# Fitting a nanobody to a methionine-rich site on an SCP2 domain-containing protein

How does a binder get a definite grip on a surface made largely of flexible side chains? This site on an SCP2 domain-containing protein is mostly helical, and it mixes greasy, pliable methionines with lysines, whose long hydrocarbon stems end in a positive charge.

Target sequence: MKFWFLLLILGWRMRWLANHNDAFKEKLEEKDTVLQFRTESAKVARYYIIRDQKVKPCAGLHPKPNMCMSFKDAEYAYRTIMNASKDKMAFMKGMGSKEIVVTGEAQEMMWFMSLIKFFPPKKKKK

Starting nanobody (VHH): QVQLQESGGGLVQAGGSLRLSCAASGSVIKDNIAGWYRQAPGKQREFVAISYKTVQLYAGSVKGRFTISRDNAKNTVYLQMNSLEPEDTAVYYCNVFYDFDHYWGQGTQVTVSA

All structures and binding outcomes here are computed predictions, not measurements. Numbering runs sequentially along each chain, without an antibody scheme.

The starting interface is mainly hydrophobic. The binder contributes Ile33 from CDR1, Phe47 from the framework, Ile50, Tyr52, Val55 and Leu57 from CDR2, and Phe97 and Phe100 from CDR3. Each mutant is made from, and compared with, the best design so far, called the baseline.

## 1. H102L

His102, in the binder's CDR3, has no consistent contact with the target. In the model, H102L looks like a worse binder than the baseline and is dropped. The mutant cannot be placed reliably on the target, and no lost contact explains why.

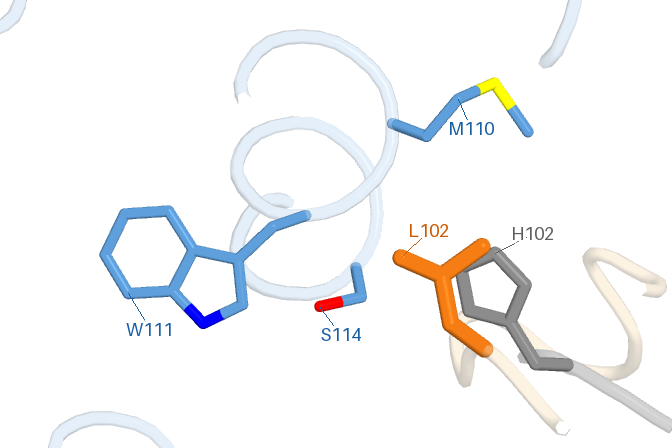
H102L is shown near target Met110, Trp111 and Ser114, with the old side chain gray, the new one orange and target residues blue. Here and below, any dashes link polar atoms that lie close in one sampled model; a bond that most other predictions lack is treated as absent in the text.

## 2. I50E

Ile50 in CDR2 rests against target Met110. According to the prediction, I50E makes the binder much worse at holding the target. No dependable binding mode emerges, probably because burying a carboxylate against methionine costs its hydration and offers no countercharge.

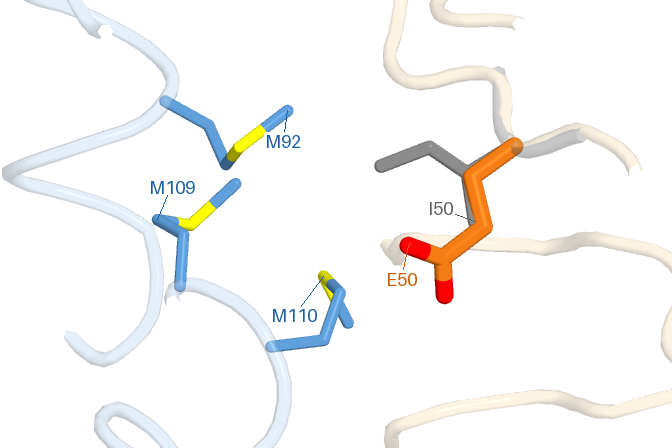
I50E is overlaid on the earlier design's pose, beside target Met92, Met109 and Met110.

## 3. D101N

Asp101 in CDR3 has no regular partner on the target. With D101N, the binder is expected to bind about as tightly as before. Asn101 hydrogen-bonds to target Lys117, but such a bond may do little more than replace one to water. Aspartate stays.

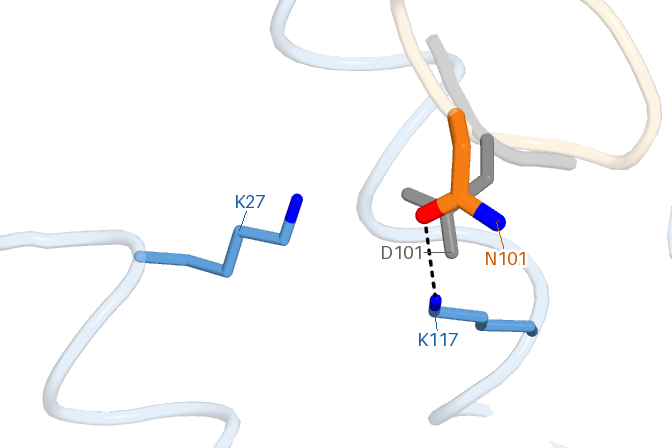
D101N is shown with target Lys27 and Lys117.

## 4. I33V+H102F

Ile33 in CDR1 touches target Met89 and Met92, while binder His102 lacks a steady partner. I33V+H102F is predicted to enhance affinity and becomes the baseline.

Val33 keeps both methionines and adds target Met110, and Phe102 lies against target Met110 and Ser114. The ring plausibly extends the hydrophobic interface in a way leucine could not, though the gain cannot be assigned to either substitution alone.

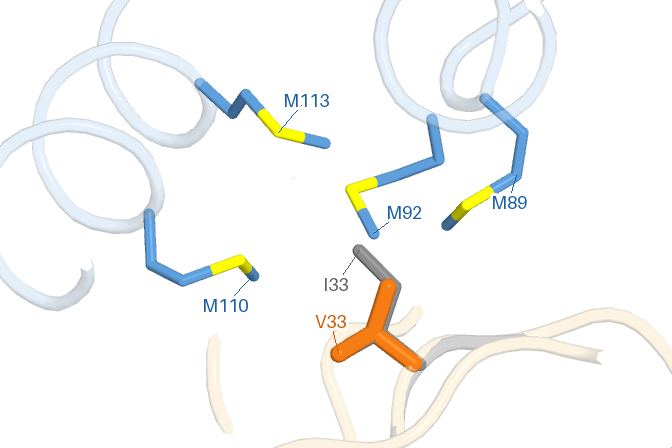
I33V is shown among target Met89, Met92, Met110 and Met113.

## 5. Y98V+F100I

In CDR3, Tyr98 grazes target Lys88, and Phe100 now lies against target Lys88, Ile116 and Lys117. The modeled interaction of Y98V+F100I loses a great deal of strength against the baseline, and its geometry is uncertain. Two β-branched residues may distort the loop, but their effects cannot be separated.

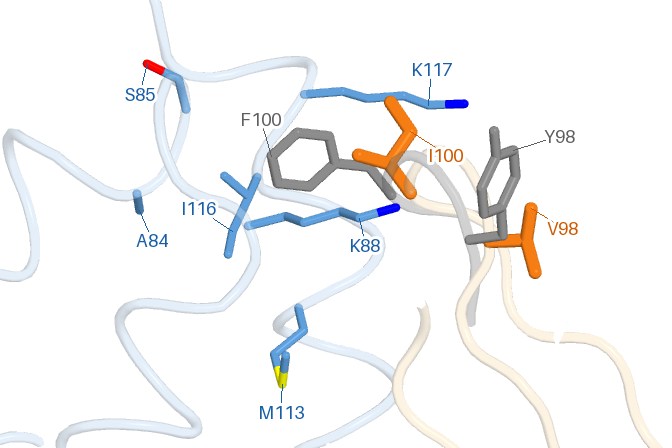
Y98V+F100I is shown with target residues including Lys88, Ile116 and Lys117.

## 6. I50T+F102L

Binder Ile50 and Phe102 both contact target Met110, and the ring also reaches Ser114. I50T+F102L looks like a far worse binder in the prediction, with no settled placement. Both substitutions remove nonpolar surface, which likely leaves that methionine poorly covered.

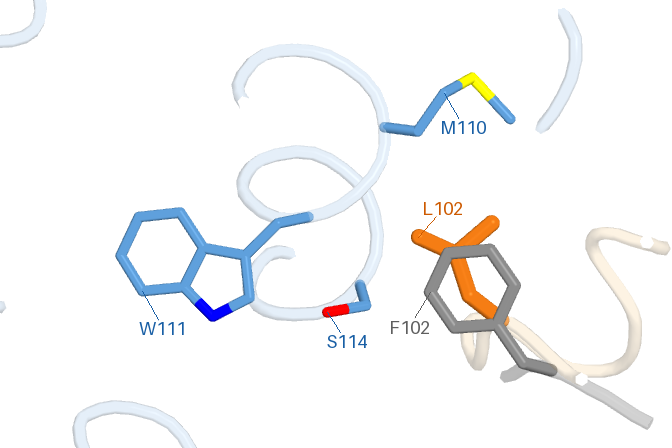
F102L is shown beside target Met110, Trp111 and Ser114.

## 7. F97M+D101N

Phe97 in CDR3 sits among target Met89, Met110, Met113 and Ser114. In this baseline, binder Asp101 forms salt bridges with target Lys27 and Lys117. According to the prediction, F97M+D101N greatly weakens the binder's hold.

The model gives no trustworthy complex. Losing the rigid ring is the natural suspect, but D101N was neutral only before those salt bridges appeared, so it may contribute too.

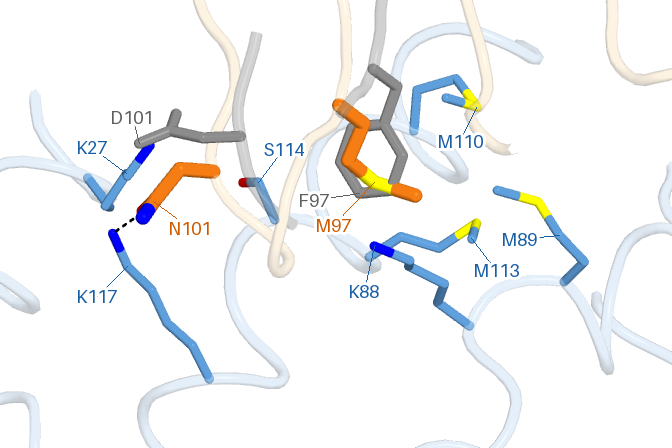
F97M+D101N is shown with target residues including Lys27, Met89, Met110, Met113 and Lys117.

## 8. F100G

This substitution removes the CDR3 side chain that meets target Lys88, Ile116 and Lys117. With F100G, the binder is expected to bind far less tightly, and it finds no clear orientation. Lost packing and a looser backbone could both matter in this background. The baseline remains I33V+H102F.

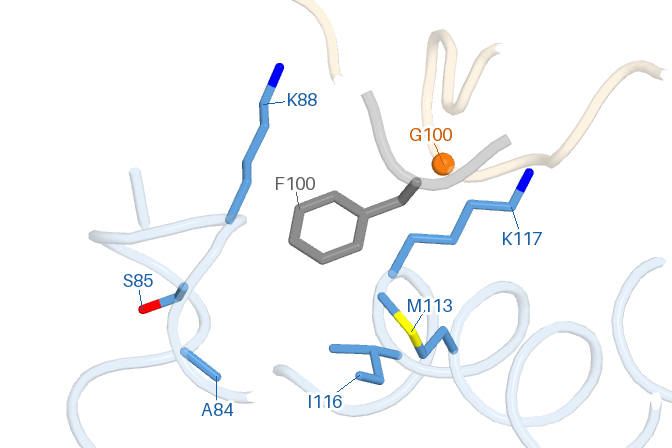
F100G is shown near target Lys88, Met113, Ile116 and Lys117.

## 9. Y98K

Tyr98 in CDR3 makes only glancing contact with target Lys88. Compared with the baseline, Y98K is predicted to enhance affinity, and it is carried forward.

Lys98 itself has no persistent target contact, but its neighbor Asp99 gains a salt bridge to target Lys88. The benefit therefore seems indirect, perhaps a change in how the loop presents that aspartate.

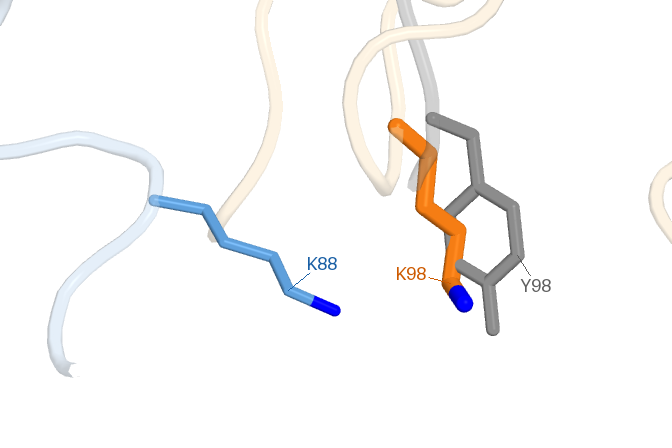
Y98K is shown with target Lys88.

## 10. F97E

Binder Phe97 still contacts target Met89, Met110, Met113 and Ser114. With F97E, the computed interaction loses much of its strength.

Glu97 forms a salt bridge with target Lys88, and the binder shifts. Its Tyr37, Gln44 and Ile50 pick up target Met110, Glu105 and Met92, respectively, while its Val33 loses Met92 and Met110 and its Phe47 loses Ala106. Apparently a new ion pair cannot repay the loss of a ring seated among methionines.

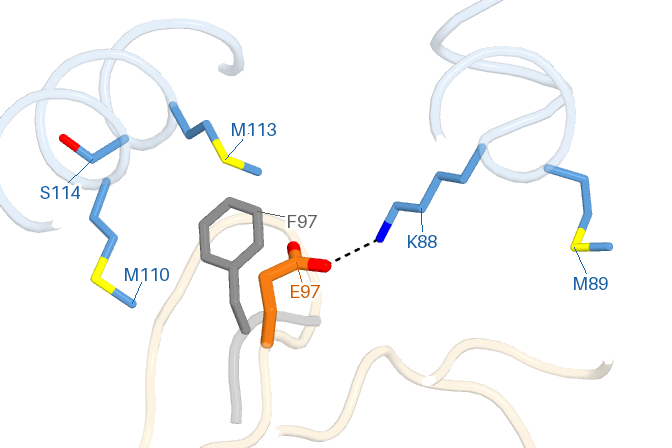
F97E is shown with target Lys88, Met89, Met110, Met113 and Ser114.

## 11. F100V

Binder Phe100 leans on target Lys88, Ile116 and Lys117. In the model, F100V looks like a worse binder than the baseline. Valine reaches the same residues, but the salt bridge from binder Asp99 to target Lys88 disappears. That loss, or the smaller contact surface, may account for the decline.

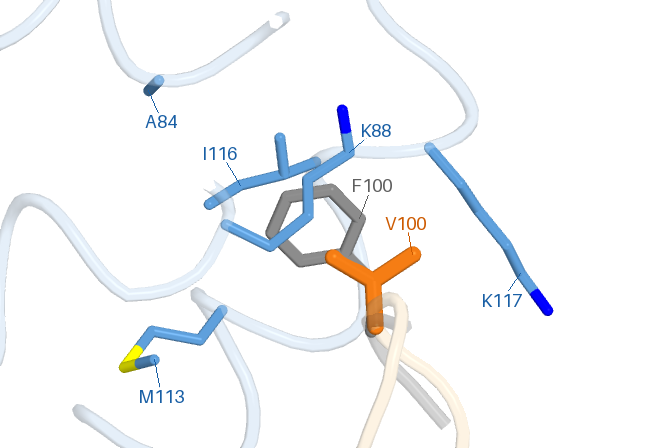
F100V is shown beside target Lys88, Met113, Ile116 and Lys117.

## 12. T54E

Thr54 in CDR2 just brushes target Gly96. According to the prediction, T54E makes the binder no better or worse at holding the target. Glu54 finds no lasting partner and probably stays in solvent, where charge costs little. It is not kept.

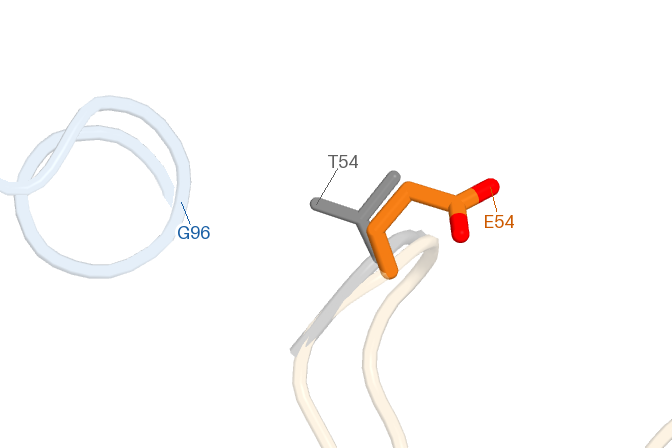
T54E is shown near target Gly96.

## 13. F100D+D101W

In CDR3, Phe100 contacts target Lys88, Ile116 and Lys117, and Asp101 pairs with that last lysine. With F100D+D101W, the binder is expected to bind much less tightly, and no reliable arrangement results. Moving the acid along by one position probably breaks the salt bridge and puts charge near target Ile116, while tryptophan adds bulk.

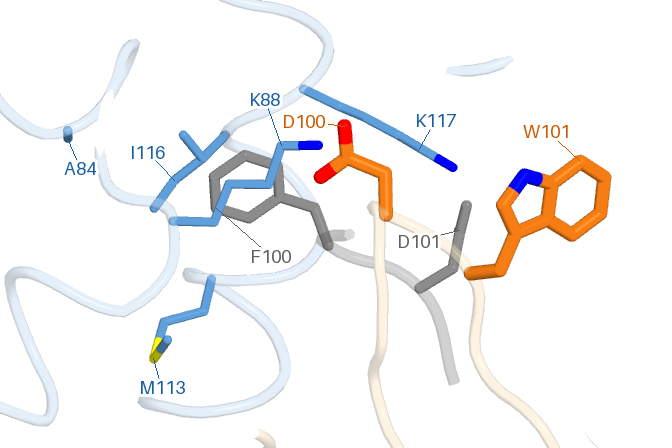
F100D+D101W is overlaid on the earlier design's pose, near target Lys88, Ile116 and Lys117.

## 14. T54N+F100G

Binder Thr54 skims target Gly96, and binder Phe100 lies against target Lys88, Ile116 and Lys117. T54N+F100G is predicted to enhance affinity and becomes the baseline.

Asn54 sits against target Gly96 and hydrogen-bonds to its backbone. Gly100 only grazes target Lys88, Ser114 and Lys117, and binder Asp99 loses its salt bridge. F100G alone was strongly unfavorable in mutant 8, so context evidently matters. The new hydrogen bond may compensate, or binder Lys98, acquired since, may change what the loop tolerates. No mutant separates these explanations.

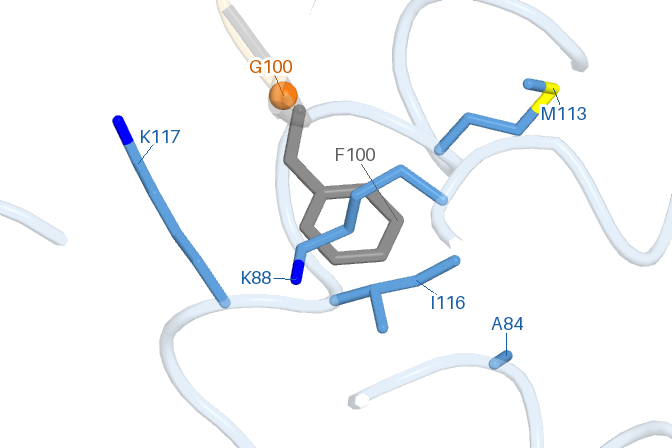
F100G is shown with target Ala84, Lys88, Met113, Ile116 and Lys117.

## 15. D31P+L57F

Asp31 in CDR1 lightly touches target Met89, and Leu57 in CDR2 fits against target Met95 and Ala106. The modeled interaction of D31P+L57F is far weaker than the baseline's, with no well-defined complex. Proline may bend CDR1 unfavorably, or phenylalanine may be too large for leucine's space.

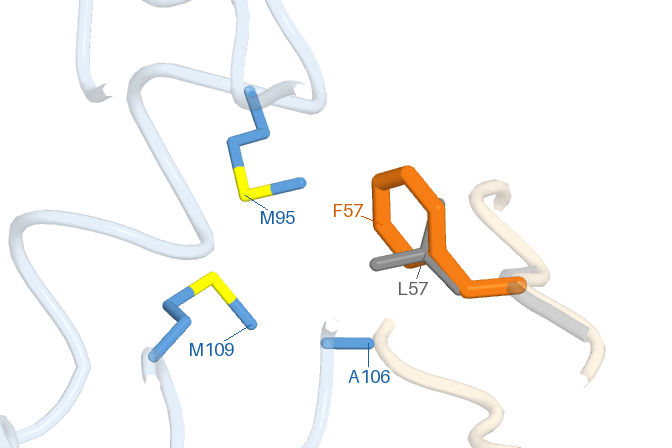
L57F is overlaid on the earlier design's pose, beside target Met95, Ala106 and Met109.

## 16. Y52N+V55I

In CDR2, Tyr52 covers target Met89, Met92 and Lys93, while Val55 meets target Met92 and Met95. Y52N+V55I looks like a far worse binder in the prediction, and its position on the target is unresolved. Trading a broad ring for a small amide likely sacrifices packing, although crowding by isoleucine cannot be excluded.

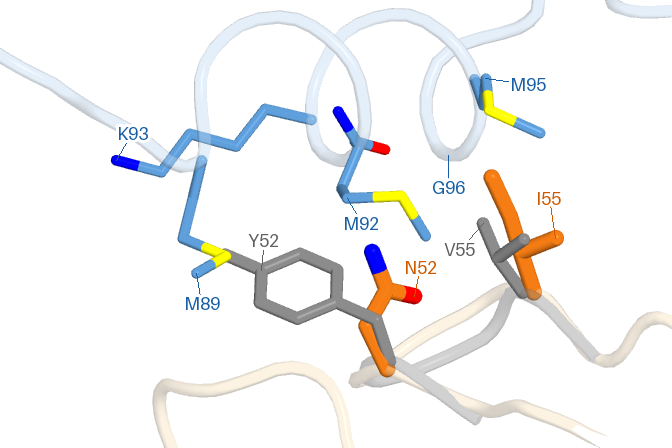
Y52N+V55I is overlaid on the earlier design's pose, with target Met89, Met92, Lys93, Met95 and Gly96.

## The final design and what the target wants

The best design is mutant 14, which carries I33V+T54N+Y98K+F100G+H102F. It is predicted to bind far better than the starting nanobody, and its interface is modeled with confidence.

Final sequence: QVQLQESGGGLVQAGGSLRLSCAASGSVIKDNVAGWYRQAPGKQREFVAISYKNVQLYAGSVKGRFTISRDNAKNTVYLQMNSLEPEDTAVYYCNVFKDGDFYWGQGTQVTVSA

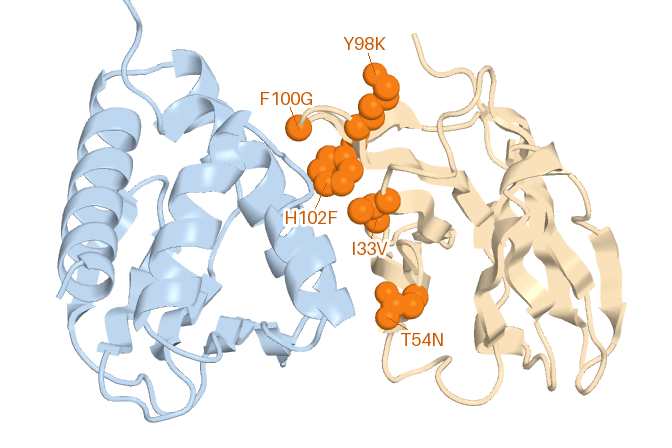
The final complex shows the target in pale blue and the binder in pale orange, with side chains that differ from the start as orange spheres.

The predictions favor a hydrophobic cover over the target's methionines. Binder Val33, Ile50, Phe97 and Phe102 converge on target Met110, while binder Tyr52, Val55 and Leu57 extend the cover across Met89, Met92 and Met95. Framework Phe47 meets target Ala106 and Gln107. The favored pattern has aromatic rings at binder positions 47, 52, 97 and 102 and aliphatic side chains at 33, 50, 55 and 57, though the evidence for most comes from paired substitutions, and position 47 is untested.

Around this core, the favored design uses polar groups: binder Asn54 bonds to the backbone of target Gly96, and binder Asp101 pairs with target Lys117. Lysine is preferred to tyrosine at binder position 98, apparently indirectly, and glycine at 100 is favored only in the company of Asn54 and Lys98.

The predictions argue most clearly against acidic residues at binder positions 50 and 97, and more tentatively against shrinking the core's aromatic side chains. They also caution against judging by a single contact, since a new hydrogen bond can add nothing and a new salt bridge can accompany a much weaker modeled interface.